# A minibinder against the helical face of an NADH pyrophosphatase

A protein surface that mixes aromatic rings, small aliphatic groups and charges poses a problem of both shape and chemistry. A binder must cover the nonpolar patches without crowding them, while leaving polar groups access to water or a partner. The site considered here, a largely helical face of an NADH pyrophosphatase from the Terrabacteria group, was such a surface.

Target sequence: MIEQPGRPPRNVTSVGALVVRESSLLVVRMTYGPSQGRYMLPGGLLDPGETLDVAAAREVREETGVEARPLGIVGLRSRYDGPNTDTYILWLLEHLSGEPAGDGQENDDARYLSFVDIAQRDDVVYLVKYLATRLATGAILPHSHADDYAYQFPGSTPDSWKLFM

Starting binder, 63 residues: SESERLTQAVEAVTGLLAAQAKMIKSPKVSKINRANVKRQYAKDVKLLPKLKKELEEAIKAES

Structure prediction before any mutation:
Amino acid sequence: MIEQPGRPPRNVTSVGALVVRESSLLVVRMTYGPSQGRYMLPGGLLDPGETLDVAAAREVREETGVEARPLGIVGLRSRYDGPNTDTYILWLLEHLSGEPAGDGQENDDARYLSFVDIAQRDDVVYLVKYLATRLATGAILPHSHADDYAYQFPGSTPDSWKLFM
Amino acid sequence: SESERLTQAVEAVTGLLAAQAKMIKSPKVSKINRANVKRQYAKDVKLLPKLKKELEEAIKAES
């Protein structure tokens, strides 16, 4: 049942970024919402006109100031809330440069926490603990950009059409 | 090194198990979520002996 009849259901794509450096994972502390005061992954909605790898790197830069290179898709969370659907694509990235700092708006702190610290702290959301443990055990492998794929549908470019496998 | 990676993995799993144990005992956790966390705990606890064996082998290979 929908409280606003006639309003179309939303179907959004978002990214969550697993930026790894030296057995540590980049996290942000939220200033609002049910996770306020807790660390979670950097991330956000996929914007029109960009691919998922670009979105993951952009959200990391915007929220933390870190430049990171996308390595590939490591999973997704499929979720609905009433009529609304959210596909949350999990991306593995490697740190390139910059030291994390909070954006002062959506988060008030950005930092690397070791996989061990993540598992032990009370202020890290459970999903991040689960993923960090899988990273630590080597159970996460990325599906990378197949940049040697030769066939493209007419009107597509290498920037607008990407296969991750 | 591989032994350093595996040491981190053993410690991370140990920490996760401790966090899960807290959730299982918490009155704030719903009956359904408690049951789910118990199942996940049972799966994750089996990782420790496997990782510790791999760590012993990595230490031996590196000596």
């Amino acid at each position: 049942m929908i409280e606003q009849p006639g309003r179309p259901p939303r179907n959004v794509t978002s990214v969550g970024a697993l930026v790894v450096r030296e057995s540590s994972l980049l996290v942000v502390r939220m200033t609002y919402g049910p996770s306020q005061g807790r660390y979670m992954l950097p991330g956000g909605l996929l914007d029109p006109g960009e691919t998922l790898d670009v979105a993951a790197a952009r959200e990391v830069r915007e929220e933390t100031g870190v430049e990171a290179r996308p390595l590939g898709i490591v999973g997704l969370r499929s979720r609905y809330d009433g009529p609304n659907t959210d596909t949350y694509i999990l991306w593995l990235l490697e740190h390139l440069s910059g030291e994390p700092a909070g954006d002062g708006q959506e988060n008030d702190d950005a930092r690397y926490l070791s996989f061990v610290d993540i598992a032990q702290r009370d202020d890290v959301v459970y999903l991040v603990k689960y993923l960090a443990t899988r990273l630590a055990t080597g159970a996460i492998l990325p599906h990378s950009h197949a940049d040697d794929y030769a066939y493209q549908f007419p009107g597509s470019t290498p920037d607008s059409w990407k296969l991750f496998m | 090194s591989e032994s350093e990676r595996l040491t981190q993995a053993v410690e991370a799993v140990t920490g996760l198990l401790a966090a899960q144990a807290k959730m299982i005992k918490s009155p704030k956790v719903s009956k359904i979520n408690r049951a789910n966390v118990k199942r996940q705990y049972a799966k994750d606890v089996k990782l420790l002996p496997k990782l510790k064996k791999e760590l012993e082998e990595a230490i031996k290979a590196e000596s």

All structures were predicted, and effects on binding were inferred from their computed interface scores, not measured.

The binder's first helix lay along target residues including Phe115, Val116, Tyr126 and Thr133, while its second met Tyr130. Salt bridges joined binder Lys22 to target Asp122 and binder Asp44 to target Arg134. Each variant was made from the best design so far, called the parent, and compared with it.

## The first helix near target Phe115

The first edit was binder Gln8 to Ile, where the glutamine had only grazed target Ser23 and Val116. The variant ranked better and became the parent. Ile8 packed against target Phe115, and its branched hydrocarbon probably suited that ring better than a polar amide did.

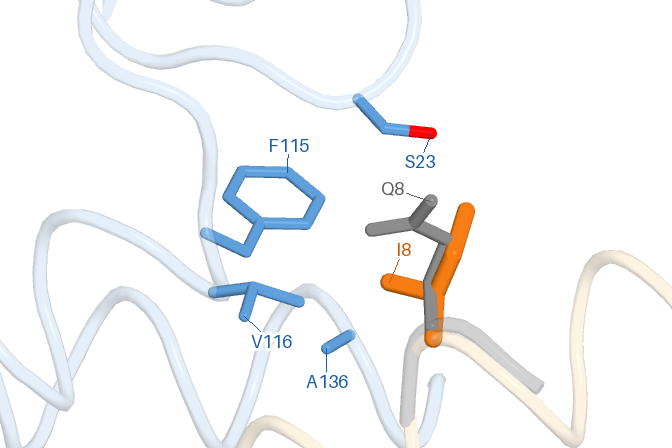
Gln8 to Ile near target Ser23, Phe115, Val116 and Ala136, with the old side chain gray, the new one orange and target residues blue. Each close-up shows one of several predicted models, with close polar atoms joined by dashes; the text goes by what most predictions agree on, which may be fewer bonds.

Binder Ala12 lay lightly against target Phe115, Val116, Ala119, Thr133 and Ala136. Changing Ala12 to Glu gave a variant that scored far below the parent, with no reliable placement on the target. This mostly nonpolar hollow likely offered neither room nor a partner for a carboxylate.

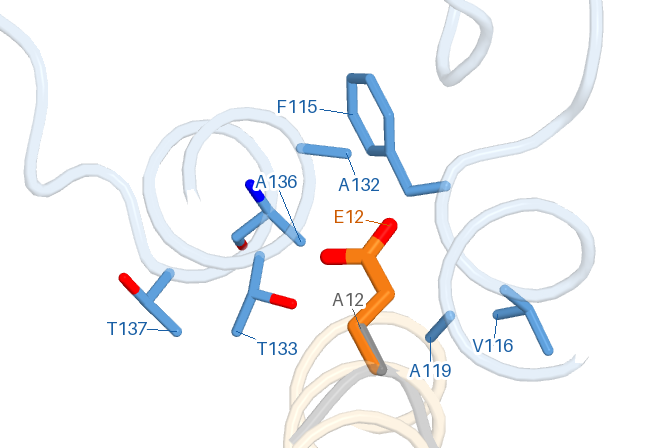
Ala12 to Glu, overlaid on the parent's pose, among target Phe115, Val116, Ala119, Thr133 and Ala136.

The next variant combined Ala9 to Met, Ala12 to Phe and Gly15 to Lys. Binder Ala9 had packed on target Thr137, Ala12 had occupied the hollow, and Gly15 had skimmed target Ala119. It ranked far worse, and its pose was uncertain. All three edits enlarged small residues facing the target, so crowding was plausible, though none could be singled out.

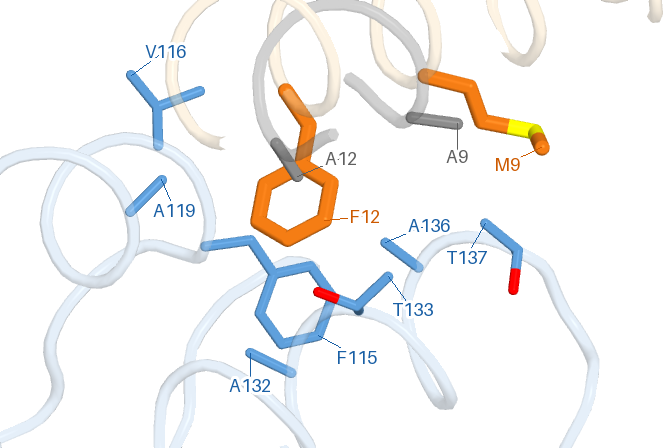
Ala12 to Phe and Ala9 to Met near target Phe115, Val116, Thr133, Ala136 and Thr137.

## Target Asp122, the tyrosines and Phe115

Lys22 to Asn was paired with Gln40 to Ile. Binder Lys22 had formed the salt bridge with target Asp122, while Gln40 had hydrogen-bonded to target Tyr126 and packed on both it and Tyr130. By the score, the pair was far inferior, and no dependable complex emerged. Asparagine lacks lysine's charge and isoleucine's side chain cannot hydrogen-bond, so either loss could have mattered.

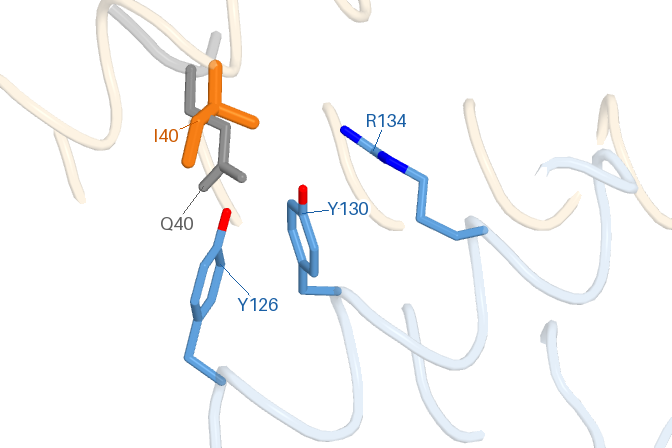
Gln40 to Ile beside target Tyr126, Tyr130 and Arg134.

Another variant made Ile8 to Thr, beside target Phe115, and Gln40 to Met, at the two tyrosines. It scored below the parent. Thr8 still packed on Phe115, but Met40 kept only the packing on Tyr126. Elsewhere, binder Ala9 gained target Ala136 and binder Leu16 lost target Lys129. The missing hydrogen bond or the smaller nonpolar surface at position 8 may have been responsible.

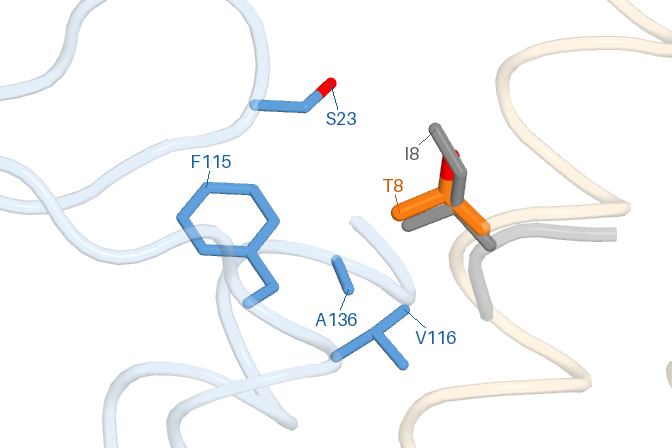
Ile8 to Thr near target Ser23, Phe115, Val116 and Ala136.

## The start of the first helix and the binder's loop

Binder Arg5, which brushed target Ala136 and Thr137, was changed to His. The variant ranked about level with the parent and was not kept. His5 brushed only Ala136, and binder Val13 gained packing on target Thr133. The arginine apparently contributed little from this edge.

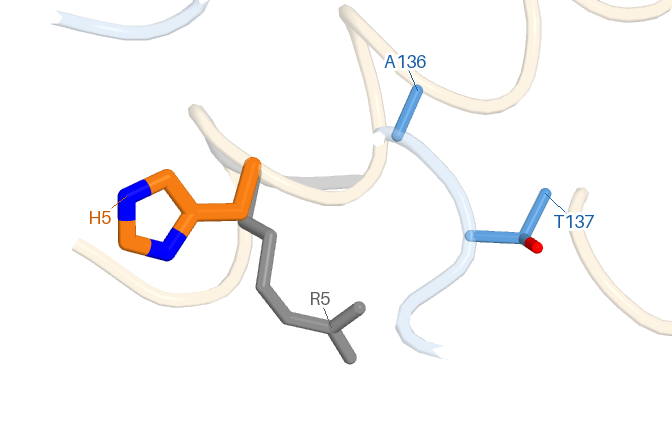
Arg5 to His near target Ala136 and Thr137.

Ser26 to Asn altered a binder loop residue that had no stable contact with the target. The score was essentially unchanged, and the parent stayed. Asn26 made no lasting contact either, so the target was probably indifferent to this polar exchange.

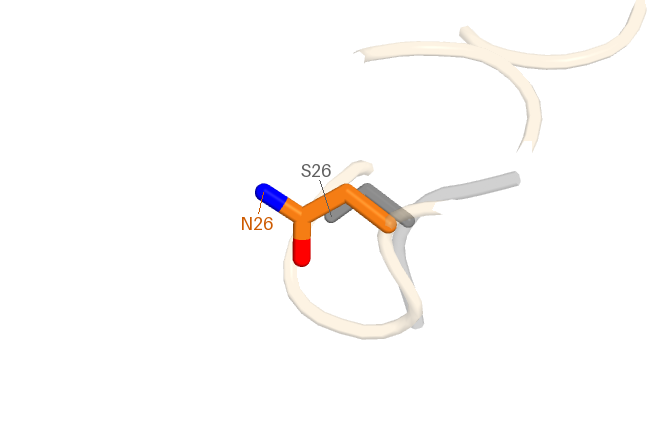
Ser26 to Asn, with no target residue close enough to draw.

Ala9 to Thr enlarged the binder residue resting on target Thr137. This variant ranked worse. Thr9 packed on target Ala136 and Thr137 and hydrogen-bonded to the backbone of Ala136, so the contacts did not explain the decline. Threonine's poorer fit within helices may have outweighed them.

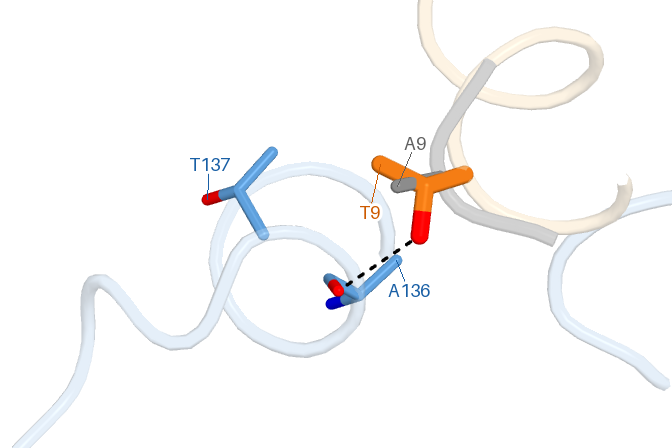
Ala9 to Thr against target Ala136 and Thr137.

## Target Tyr126 and Tyr130, and the patch at Ala119

Three edits came together: Glu11 to Gln, Gln40 to Asp and Lys43 to Asn. Binder Glu11 had packed on target Val116, Gln40 had engaged both tyrosines, and Lys43 had no persistent contact. The variant scored above the parent, and all three were carried forward.

Gln11 still packed on Val116, and Asn43 remained free. Asp40 kept the hydrogen bond to Tyr126 and packed on Tyr130, while binder Val37 gained Tyr126 and Val13 gained target Thr133. A short carboxylate is a good acceptor for a tyrosine hydroxyl and may have let the second helix settle closer, but its contribution was not isolated.

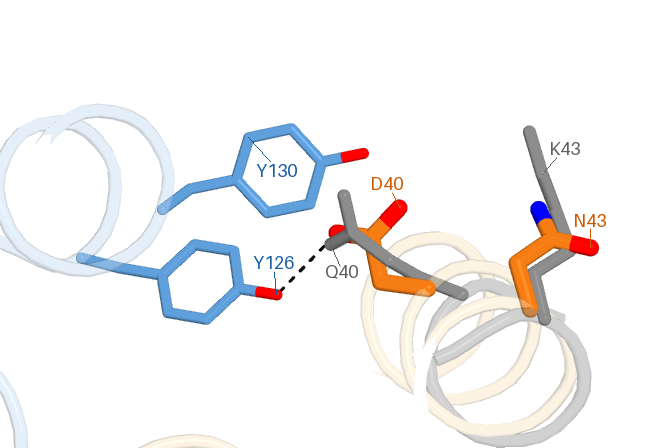
Gln40 to Asp and Lys43 to Asn, with target Tyr126 and Tyr130.

Gly15 to Ala was then combined with Asp40 to Gln. The binder's glycine had only skimmed target Ala119 and Gln120, and its aspartate had bonded to Tyr126 and packed on Tyr130. The result was inferior by the score. Ala15 packed on Ala119 and Gln120. Gln40 kept the hydrogen bond but packed on Tyr126 instead of Tyr130, and binder Val37 lost Tyr126. That rearrangement suggested, without proving, that the longer residue at position 40 carried the cost.

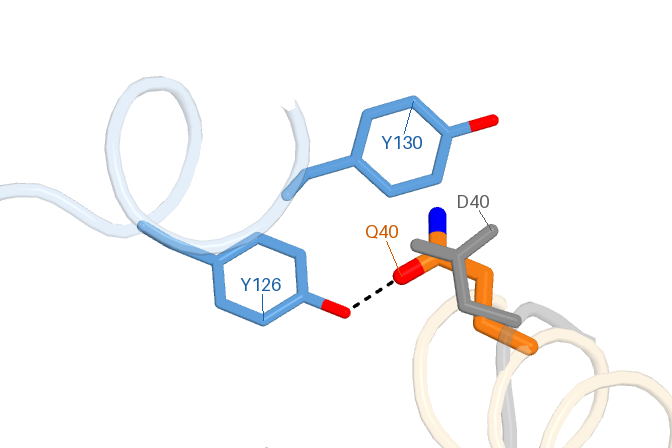
Asp40 to Gln beside target Tyr126 and Tyr130.

Gly15 to Ala, again facing target Ala119 and Gln120, was next paired with Arg5 to His, where the arginine had grazed target Ala136, Thr137 and Gly138. This pair ranked better and formed the new parent. Ala15 packed on Ala119 and Gln120, His5 lightly met target Ser23 and Ala136, and binder Ala12 lost its packing on target Thr133. Since His5 alone had made little difference in an earlier parent, Ala15 was the likelier contributor. A methyl group can fill a small gap, and alanine favors a helix more than glycine does.

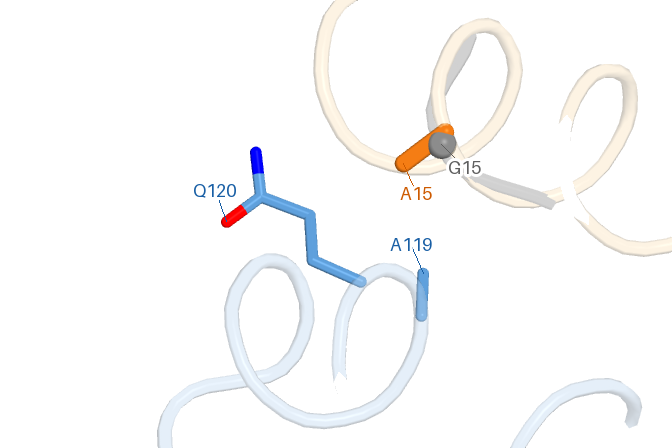
Gly15 to Ala facing target Ala119 and Gln120.

## The middle of the interface around target Thr133

One variant carried Leu16 to His, Lys22 to Leu and Asp40 to Asn. Binder Leu16 had packed on target Lys129 and Thr133, Lys22 had paired with Asp122, and Asp40 had engaged the tyrosines. It scored far below the parent and could not be placed with confidence. Making a central residue polar while removing two interface charges offered several possible causes.

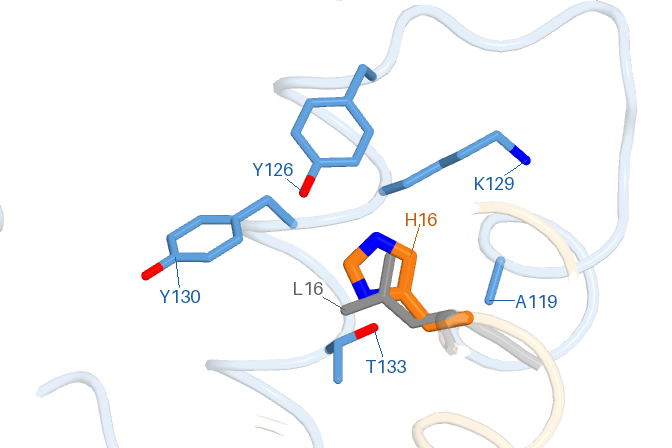
Leu16 to His, overlaid on the parent's pose, near target Tyr126, Lys129, Tyr130 and Thr133.

Val13 to Tyr put a ring where the binder's valine had packed on target Thr133. The variant was inferior by the score. Tyr13 reached both Thr133 and Thr137, while binder Ile8, Ala9 and Ala12 gained packing on target Phe115, Ala136 and Val116, respectively. These additions left the result unexplained and showed that more contact need not improve predicted binding.

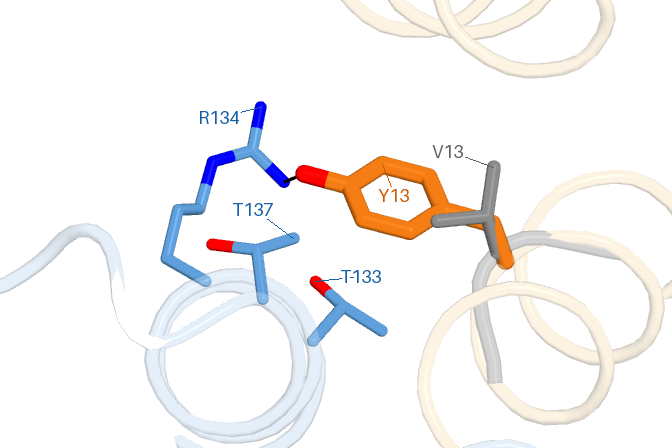
Val13 to Tyr near target Thr133, Arg134 and Thr137.

Leu16 to Met, Val37 to Thr and Asp40 to Ser were made together. Binder Leu16 had rested on target Lys129 and Thr133, Val37 on Tyr126, and Asp40 against both tyrosines. The combination ranked far worse. Met16 kept leucine's partners and added Tyr126, but Thr37 lost steady contact and Ser40 only grazed the tyrosines and Arg134. Binder Gln20 also stopped packing on Tyr126, and Val13 on Thr133. The loosened grip around Tyr126 was a likely cause, though the edits could not be separated.

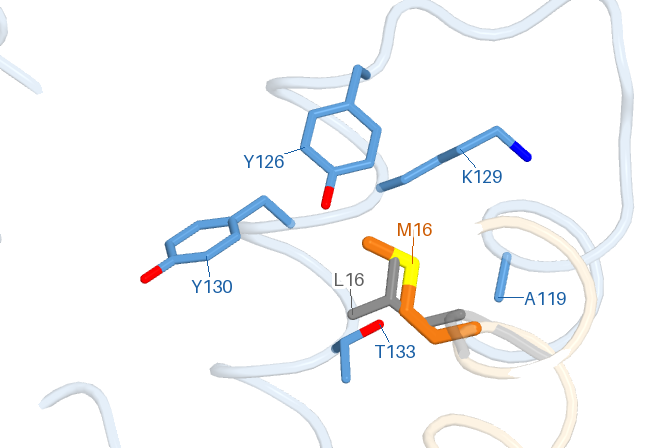
Leu16 to Met among target Ala119, Tyr126, Lys129, Tyr130 and Thr133.

## The Phe115 hollow and the Tyr126 helix

Ala12 to Ser added a hydroxyl to the binder residue lightly touching target Phe115, Val116, Ala119, Thr133 and Ala136. The variant was superior by the score and became the parent. Ser12 had the same light contacts, so they did not account for the gain. Set beside the Glu and Phe variants, this suggested that small size mattered more here than strict nonpolarity.

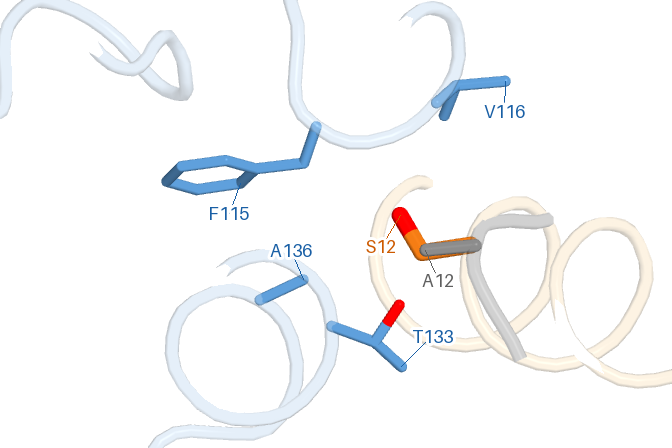
Ala12 to Ser among target Phe115, Val116, Thr133 and Ala136.

Asp40 to Glu lengthened the binder side chain that bonded to target Tyr126 and packed on Tyr130. It ranked worse. Glu40 retained both interactions, and binder Ser12 gained packing on target Thr133. Because the charge was unchanged, the extra length or flexibility was the probable drawback, consistent with the earlier return to glutamine.

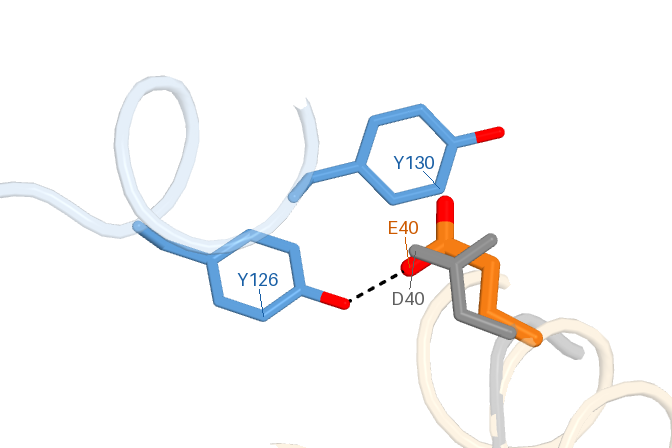
Asp40 to Glu beside target Tyr126 and Tyr130.

Ala9 to Ser, Leu16 to Lys and Ala19 to Leu shared a variant. Binder Ala9 had packed on target Thr137, Leu16 on Lys129 and Thr133, and Ala19 had just reached Ala119. It scored far below the parent, with no trustworthy pose. Lys16 would have put a positive charge beside target Lys129, and Leu19 may have crowded Ala119, but neither was tested alone.

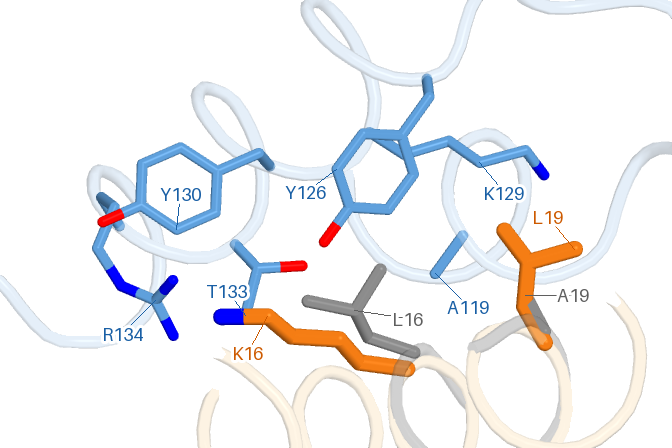
Leu16 to Lys and Ala19 to Leu, overlaid on the parent's pose, near target Ala119, Tyr126, Lys129 and Thr133.

## The assembled interface

The best design was the Ser12 variant, which also carried His5, Ile8, Gln11, Ala15, Asp40 and Asn43. It ranked far better than the starting binder, and its interface was predicted with confidence.

Final sequence: SESEHLTIAVQSVTALLAAQAKMIKSPKVSKINRANVKRDYANDVKLLPKLKKELEEAIKAES

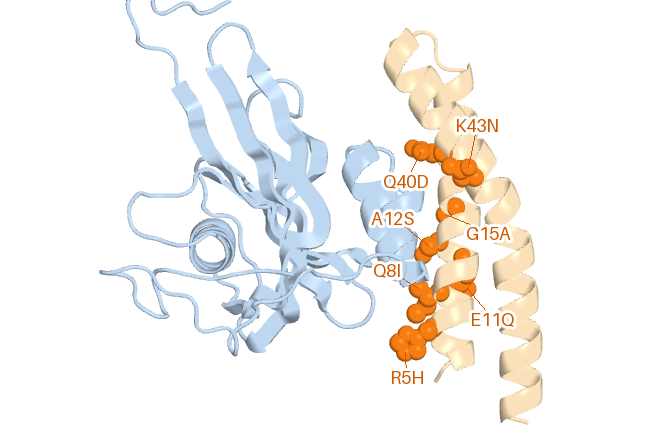
The final complex, with the target pale blue, the binder pale orange and side chains that differ from the start as orange spheres.

Along the binder's first helix, the predictions favored small residues facing the target: Ala9 at Thr137, Ser12 in the hollow and Ala15 at Ala119. Around them they favored aliphatic side chains, with Val13 near target Thr133, Leu16 on Lys129 and Thr133, and Ile8 in the region of Phe115, although it packed on Ser23 in the final model. Binder Gln11 covered target Val116.

Target Tyr126 was the hub, packed by binder Gln20, Met23 and Val37 and hydrogen-bonded by Gln20 and Asp40. Position 40 did best with a short carboxylate, which also lay against target Tyr130. The salt bridges from binder Lys22 to target Asp122 and from binder Asp44 to target Arg134 remained, though neither was tested alone.

The predictions argued against bulk or charge at binder position 12, threonine at 9, tyrosine at 13 and a longer side chain at 40. Less certainly, since those edits came in groups, they also argued against a polar residue at 16 and against giving up Lys22.